The target is a helix-turn-helix DNA-binding domain protein, and the starting design is an antibody Fv with a heavy chain (HC) and a light chain (LC). All structures and outcomes are computed rather than measured, so any gain, loss or preservation of binding is a computational prediction.

Target sequence: MLSTGATISRTVENLLAIMVSEDRDRLAGSTVRRVYSEKLKALATHLGVSEAYLPRKIQAGTWDAKELDQLAEFFEMWPGDFVPGPGDAETETEKA

Starting design: VH: QVQLQESGAELVRPGASVKLSCKASGYTFTFAYMNWVKQRPGQGLEWIGNIYVGDGTINYNQKFKDKATLTVDKSSNTAYIQLSSPTSEDSAVYYCTRTRLLKTYWGQGTTLTVSA VL: DIQLTQSPALMSASPGEKVTMTCSASSSVDYFYWYQQKPRSSPKPWIYLASNLASGVPARFSGSGSGTSYSLTISSMEAEDAATYYCQQYSGSSSTFGGGTKLELK

Folding the sequences together gives this model.
Amino acid sequence: MLSTGATISRTVENLLAIMVSEDRDRLAGSTVRRVYSEKLKALATHLGVSEAYLPRKIQAGTWDAKELDQLAEFFEMWPGDFVPGPGDAETETEKA
Amino acid sequence: QVQLQESGAELVRPGASVKLSCKASGYTFTFAYMNWVKQRPGQGLEWIGNIYVGDGTINYNQKFKDKATLTVDKSSNTAYIQLSSPTSEDSAVYYCTRTRLLKTYWGQGTTLTVSA
Amino acid sequence: DIQLTQSPALMSASPGEKVTMTCSASSSVDYFYWYQQKPRSSPKPWIYLASNLASGVPARFSGSGSGTSYSLTISSMEAEDAATYYCQQYSGSSSTFGGGTKLELK
Repeated sequence: MLSTGATISRTVENLLAIMVSEDRDRLAGSTVRRVYSEKLKALATHLGVSEAYLPRKIQAGTWDAKELDQLAEFFEMWPGDFVPGPGDAETETEKA
Repeated sequence: QVQLQESGAELVRPGASVKLSCKASGYTFTFAYMNWVKQRPGQGLEWIGNIYVGDGTINYNQKFKDKATLTVDKSSNTAYIQLSSPTSEDSAVYYCTRTRLLKTYWGQGTTLTVSA
Repeated sequence: DIQLTQSPALMSASPGEKVTMTCSASSSVDYFYWYQQKPRSSPKPWIYLASNLASGVPARFSGSGSGTSYSLTISSMEAEDAATYYCQQYSGSSSTFGGGTKLELK
């Protein structure tokens, strides 16, 4: 069973990967890492944290309710979409 | 949530340039692609092109490359399409759409009539 | 450019009938969508990513397919399902629509 914080972080990483996939043609010639950094920077700005801190926050899974609301706003989702119920830990997020 | 408000119906003379607008509500306008879609009366949908709001990168359907010019104004959260040298074939409903995280959102459409 | 061919262009179905329409692509697509459009209305997102129903879409609708071949199915036709359905492919830098399938109530 994943912790709640780890579940939120996995969802954030999946959504960032989708944003990178959307931009692959627009940023032709850029590395995946550079495109990911651009998206990470945008999220860090939205959360009001530094770019350097955000990767550590994702890895640690240290999310509070305010930050969950900010994530939901940034990704245009409901806060509940980030935190599945107890049984949902065994259900994969449907691939785009 | 996300709403797209398009400008009102336009009636123009042939050759008189026209610019249609699409104002987006929502928090993250700069992280999206804004698309334009044409539909002539009784006809199907044609993708005109899109623009990534964040850096202004534009992709055009080749058919519309010399007809349409896409721009954005980030300060007003508004996307624009300008149609050069309109003819009766440009009479259509023009939809703006927003694509982000592989989801699409559609405006109500703007009817353009190019009178002979 | 990826060309999308919808079949049939026009079809009729009686209430309760199973309806299936198809969309074929000239080459493999990245992202695939269906839209429903009624007269005097904008197209409505109906099925996204080939098989996921958009919010508010009745469960009698389903989508399937991959690569170059896609279908939309209505398990039991209802009067309100009479509309034109469009398929769309999207790659981030380009998009095309199919020509549409007009579904009429018999």

Numbering runs sequentially along each chain. HC Y33, Y52, D55 and T57 surround the target's R26. HC L101 and L102 lie against the target helix bearing I18, M19 and E22, while HC R98 and R100 form salt bridges with target E76. The LC reaches target S21, R24 and D25. Each design is compared with the parent, the best design so far.

## HC 27

Q: HC Y27, in CDR-H1, rests against target H46 and E73. What does Y to L at position 27 do?

A: The design ranks higher and becomes the parent. L27 makes no lasting contact with the target, so the contacts do not explain the gain.

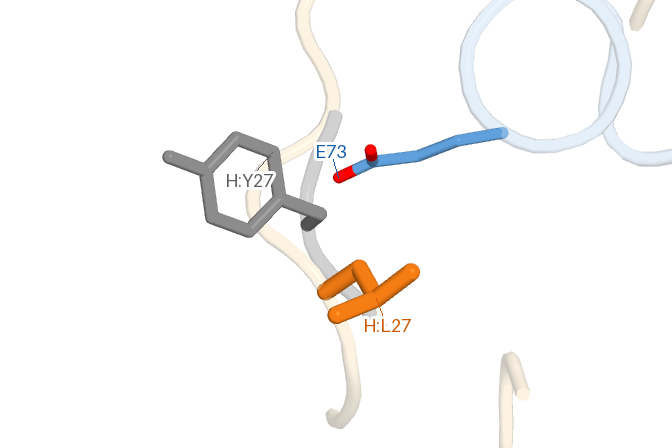
Y to L at HC position 27 near target E73, with the old binder overlaid on the new pose, the old side chain gray, the new orange and the target blue. Each close-up shows one of several predicted models, with close polar atoms joined by dashes; some don't hold up in repeat predictions, and the text doesn't count them.

## HC 31, 57 and 102

Q: HC F31 touches target M19 and A42, and HC T57 touches target R26. HC L102 contacts target I18 and E22, with a backbone hydrogen bond to E22. What follows from F to W at position 31, T to I at 57 and L to V at 102?

A: The combination is strongly disfavored by the calculation. No reliable pose emerges, and this design alone cannot single out a cause.

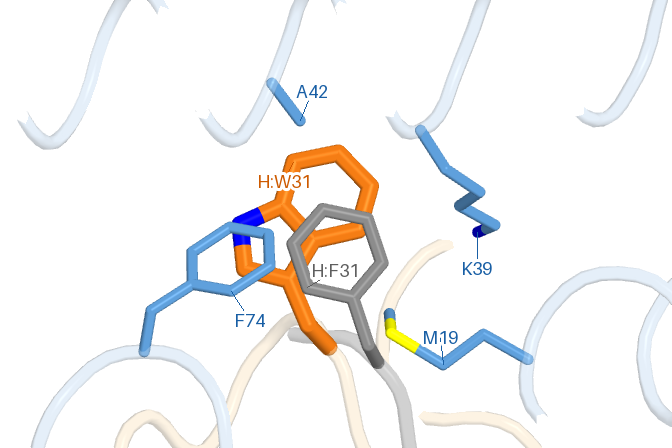
F to W at HC position 31, with target M19, K39, A42 and F74.

## LC 92

Q: LC G92, in CDR-L3, only grazes target E22. How does G to K at position 92 fare?

A: It ranks lower, and its placement is uncertain. Lysine could pair with a nearby acid, but the loop may need glycine's small size or flexibility.

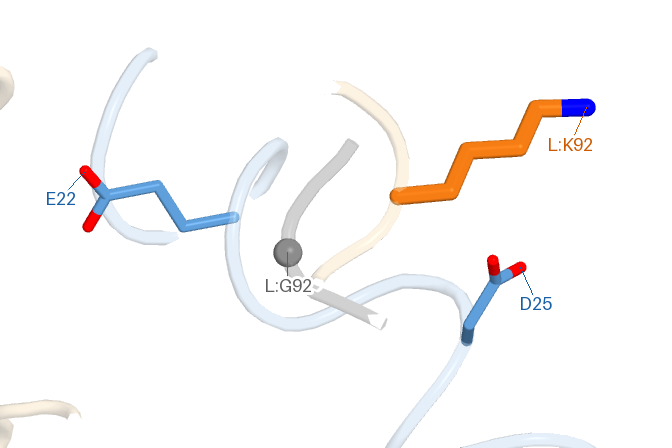
G to K at LC position 92, with target E22 and D25.

## HC 27, 31 and 102

Q: HC L27 has no stable contact, HC F31 meets target M19 and A42, and HC L102 meets target I18 and E22. What about L to Y at position 27, F to W at 31 and L to V at 102?

A: The design is less likely to bind, by the model, and its pose is unresolved. Both designs pairing W31 with V102 have lost ground, but neither separates the two.

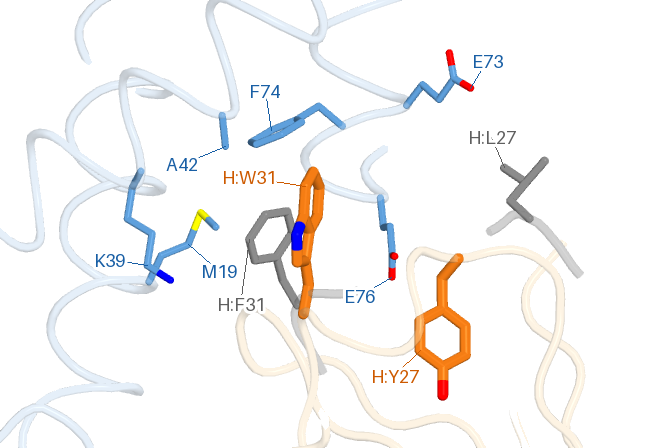
F to W at HC position 31 and L to Y at 27, with target M19, K39, A42, E73, F74 and E76.

## HC 33, 52 and 55

Q: HC Y33, Y52 and D55 all lie against target R26. Y33 also touches target E22 and hydrogen-bonds to D23 and R26, while D55 forms a salt bridge with R26. What happens with Y to K at position 33, Y to G at 52 and D to N at 55?

A: They are predicted to destabilize the complex greatly, and no dependable pose is found. Removing two rings and an acid while adding a positive charge probably makes a poor setting for arginine.

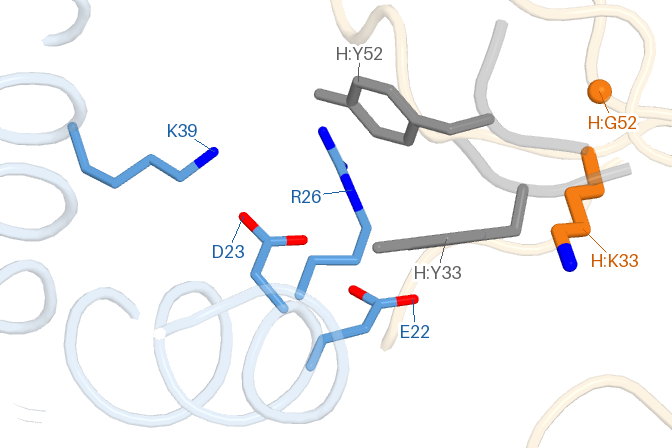
Y to K at HC position 33 and Y to G at 52, with target E22, D23, R26 and K39.

## HC 52 with LC 53 and 93

Q: HC Y52 leans on target R26, LC L53 has no regular contact, and LC S93 hydrogen-bonds to target D25. What comes of Y to E at HC position 52, L to E at LC 53 and S to D at LC 93?

A: The design ranks far lower, without a trustworthy pose. Glutamate may be a poor substitute for the ring beside target R26, and LC D93 could repel target D25.

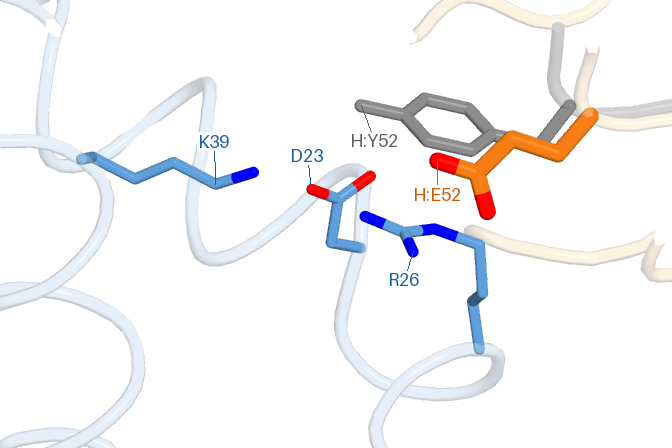
Y to E at HC position 52, overlaid on the parent's pose, with target D23, R26 and K39.

## LC 53

Q: LC L53, in CDR-L2, makes no consistent target contact. What is the effect of L to I at position 53?

A: The mutation is predicted to be tolerated, ranking about level, and the parent stays. I53 also stays clear of the target, which probably explains why a similar side chain matters little.

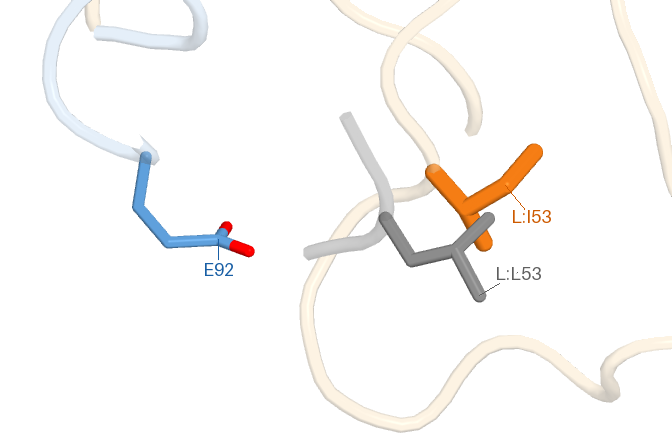
L to I at LC position 53, with target E92.

## HC 100 with LC 30 and 93

Q: HC R100 touches target E76 and hydrogen-bonds to the target's F74 backbone. LC D30 forms a salt bridge with target R24, and LC S93 bonds to target D25. How do R to I at HC position 100, D to E at LC 30 and S to G at LC 93 perform?

A: They are predicted to be highly damaging, and the pose is uncertain. Isoleucine and glycine lack side-chain hydrogen-bond donors, a plausible cause, though no mutation is isolated.

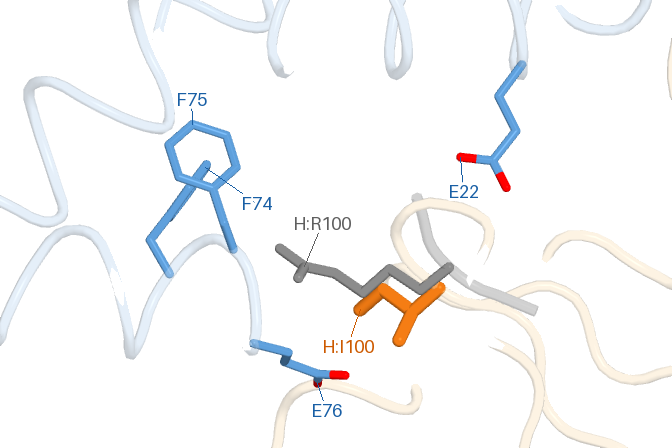
R to I at HC position 100, overlaid on the parent's pose, with target E22, F74, F75 and E76.

## HC 33 with LC 30 and 54

Q: HC Y33 hydrogen-bonds to target D23 and R26, LC D30 pairs with target R24, and LC A54 has no lasting contact. What results from Y to H at HC position 33, D to N at LC 30 and A to G at LC 54?

A: The calculation disfavors the design. H33 only brushes target E22 and D23, N30 just reaches target R24, and G54 remains out of contact. The lost hydrogen bonds and salt bridge may share the cost.

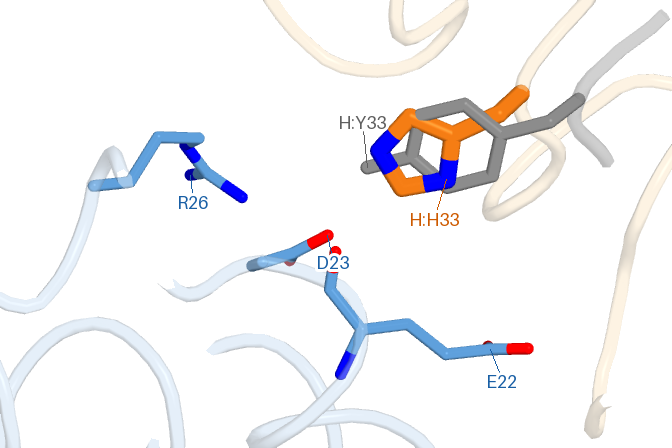
Y to H at HC position 33, with target E22, D23 and R26.

## HC 27, 55 and 100

Q: HC L27 lacks a stable contact, HC D55 pairs with target R26, and HC R100 engages target F74 and E76. What about L to F at position 27, D to T at 55 and R to K at 100?

A: The design is much less likely to bind, by the model, and cannot be placed reliably. Threonine removes the charge facing target R26, and lysine may not reproduce arginine's hydrogen bonding. Either could contribute.

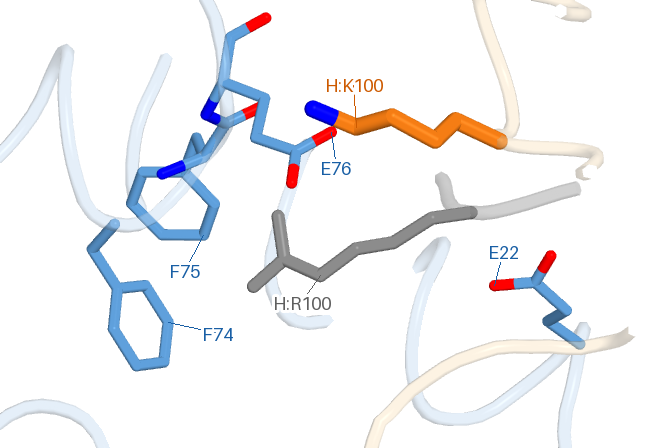
R to K at HC position 100, overlaid on the parent's pose, with target E22, F74, F75 and E76.

## HC 102

Q: HC L102, in CDR-H3, sits against target I18 and bonds through its backbone to target E22. What does L to V at position 102 do alone?

A: It ranks lower, with no clear pose. In this parent's arrangement, shorter valine may miss the surface that leucine reaches, which could also have hurt the earlier V102 designs.

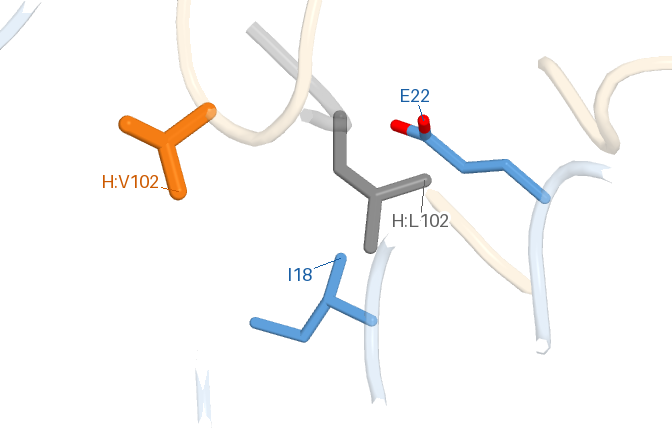
L to V at HC position 102, with target I18 and E22.

## HC 27, 31 and 57

Q: HC L27 has no regular contact, HC F31 touches target M19 and A42, and HC T57 touches target R26. What follows from L to Y at position 27, F to W at 31 and T to I at 57?

A: The set is predicted to be advantageous and becomes the parent. W31 lies against target H46 and F74, I57 stays on target R26, and Y27 grazes target E76. LC D30 loses its salt bridge with target R24. The larger ring and more hydrophobic isoleucine may improve packing, but neither is tested alone.

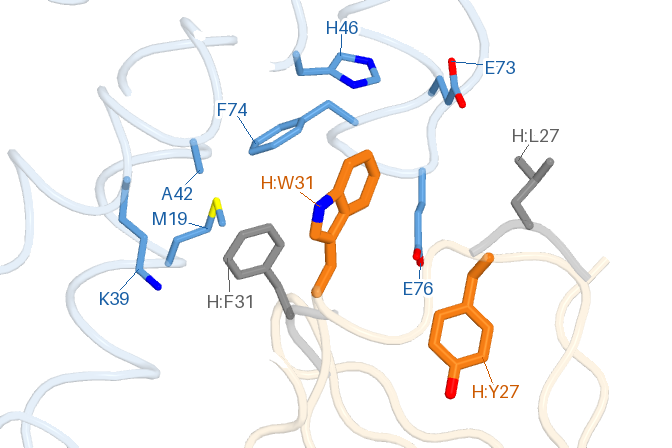
F to W at HC position 31 and L to Y at 27, with target M19, K39, A42, H46, E73, F74 and E76.

## HC 29, 101 and 102

Q: HC F29 has no consistent contact. HC L101 touches target M19 and F75, HC L102 touches target I18 and E22, and both backbones bond to E22. What comes of F to S at position 29, L to V at 101 and L to V at 102?

A: They are predicted to stabilize the complex greatly and are carried forward. The pose shifts: V101 meets target L15, I18 and M19, V102 meets target L15 and M77, and S29's backbone bonds to target E76. HC W31 trades target H46 and F74 for M19, while HC V2 and Y27 gain target E76 and E73, respectively. V102 was disfavored alone, so it probably depends on its companions to settle against this hydrophobic patch.

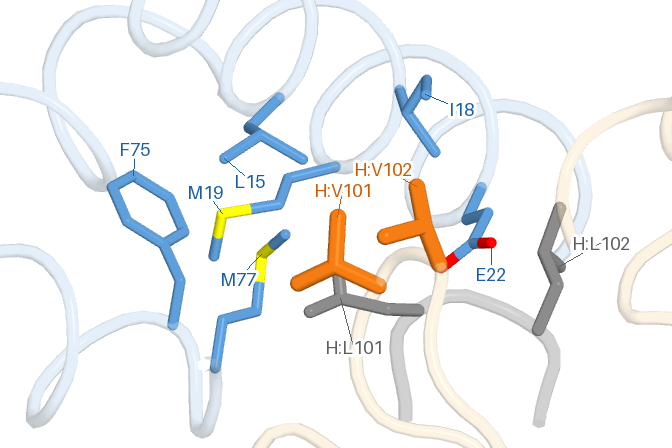
L to V at HC positions 101 and 102, with target L15, I18, M19, E22, F75 and M77.

## LC 48, 51 and 55

Q: LC Y48, in the framework, lightly touches target M77 and D81. LC S55 grazes target W78, and LC S51 has no stable contact. How do Y to K at position 48, S to D at 51 and S to A at 55 fare?

A: The design ranks far lower. None of the new residues holds a target contact, and HC R100 loses its salt bridge with target E76, although HC Y33 gains hydrogen bonds to target E22 and R26. The effect may be indirect.

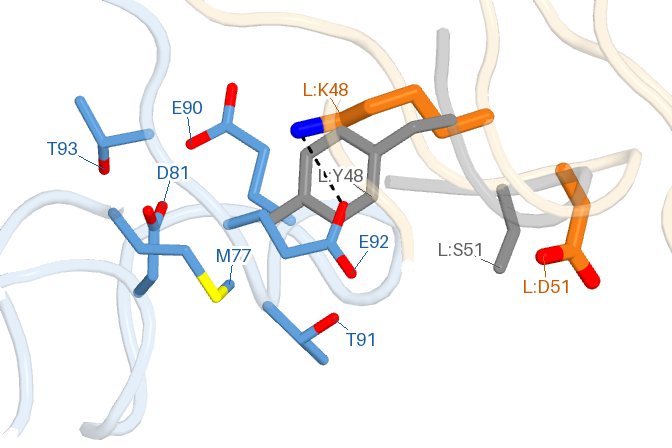
Y to K at LC position 48 and S to D at 51, with target M77, D81, E90, T91, E92 and T93.

## LC 48

Q: LC Y48 just reaches target M77 and D81. What does Y to R at position 48 do alone?

A: The calculation strongly disfavors it. R48 makes no lasting target contact, HC W31 loses target E38, and HC R100 gains target F75. These changes explain little. The tyrosine may support the neighboring loops in a way that neither arginine nor lysine can.

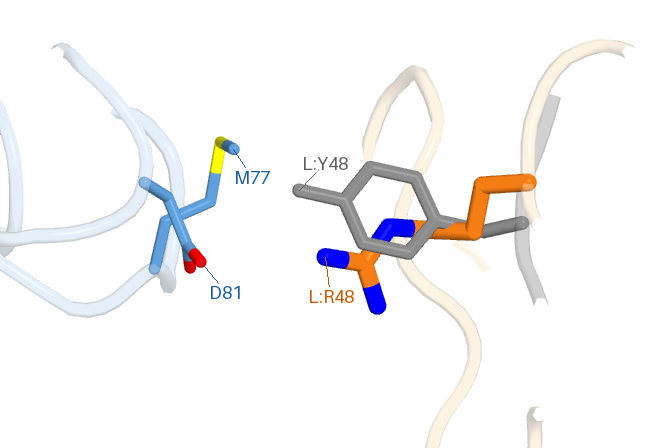
Y to R at LC position 48, with target M77 and D81.

## What the predictions favor

The best design carries HC S29, W31, I57, V101 and V102, with position 27 back to tyrosine. It ranks far above the start, and its interface is predicted with confidence.

Final design: VH: QVQLQESGAELVRPGASVKLSCKASGYTSTWAYMNWVKQRPGQGLEWIGNIYVGDGIINYNQKFKDKATLTVDKSSNTAYIQLSSPTSEDSAVYYCTRTRVVKTYWGQGTTLTVSA VL: DIQLTQSPALMSASPGEKVTMTCSASSSVDYFYWYQQKPRSSPKPWIYLASNLASGVPARFSGSGSGTSYSLTISSMEAEDAATYYCQQYSGSSSTFGGGTKLELK

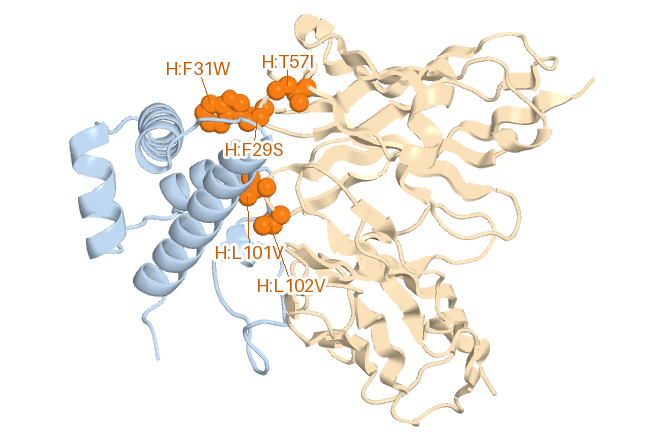
The final complex, with the target pale blue, the binder pale orange and side chains that differ from the start as orange spheres.

The predictions favor compact hydrophobic side chains at HC 101 and 102, introduced together with HC S29, against target L15, I18, M19 and M77. A large aromatic at HC 31 covers target M19, E38, K39 and A42. Target R26 is best served by the rings of HC Y33 and Y52, the acid HC D55 and, with less certainty, hydrophobic HC I57. Positive charges complete the modelled interface: HC R98 and R100 pair with target E76, and HC K103 with target D81.

The calculations argue against stripping the rings or acid around target R26 and against replacing HC R100, though these changes were only tested in combinations. They also disfavor valine at HC 102 on its own, lysine at LC 92 and a positive side chain in place of LC Y48.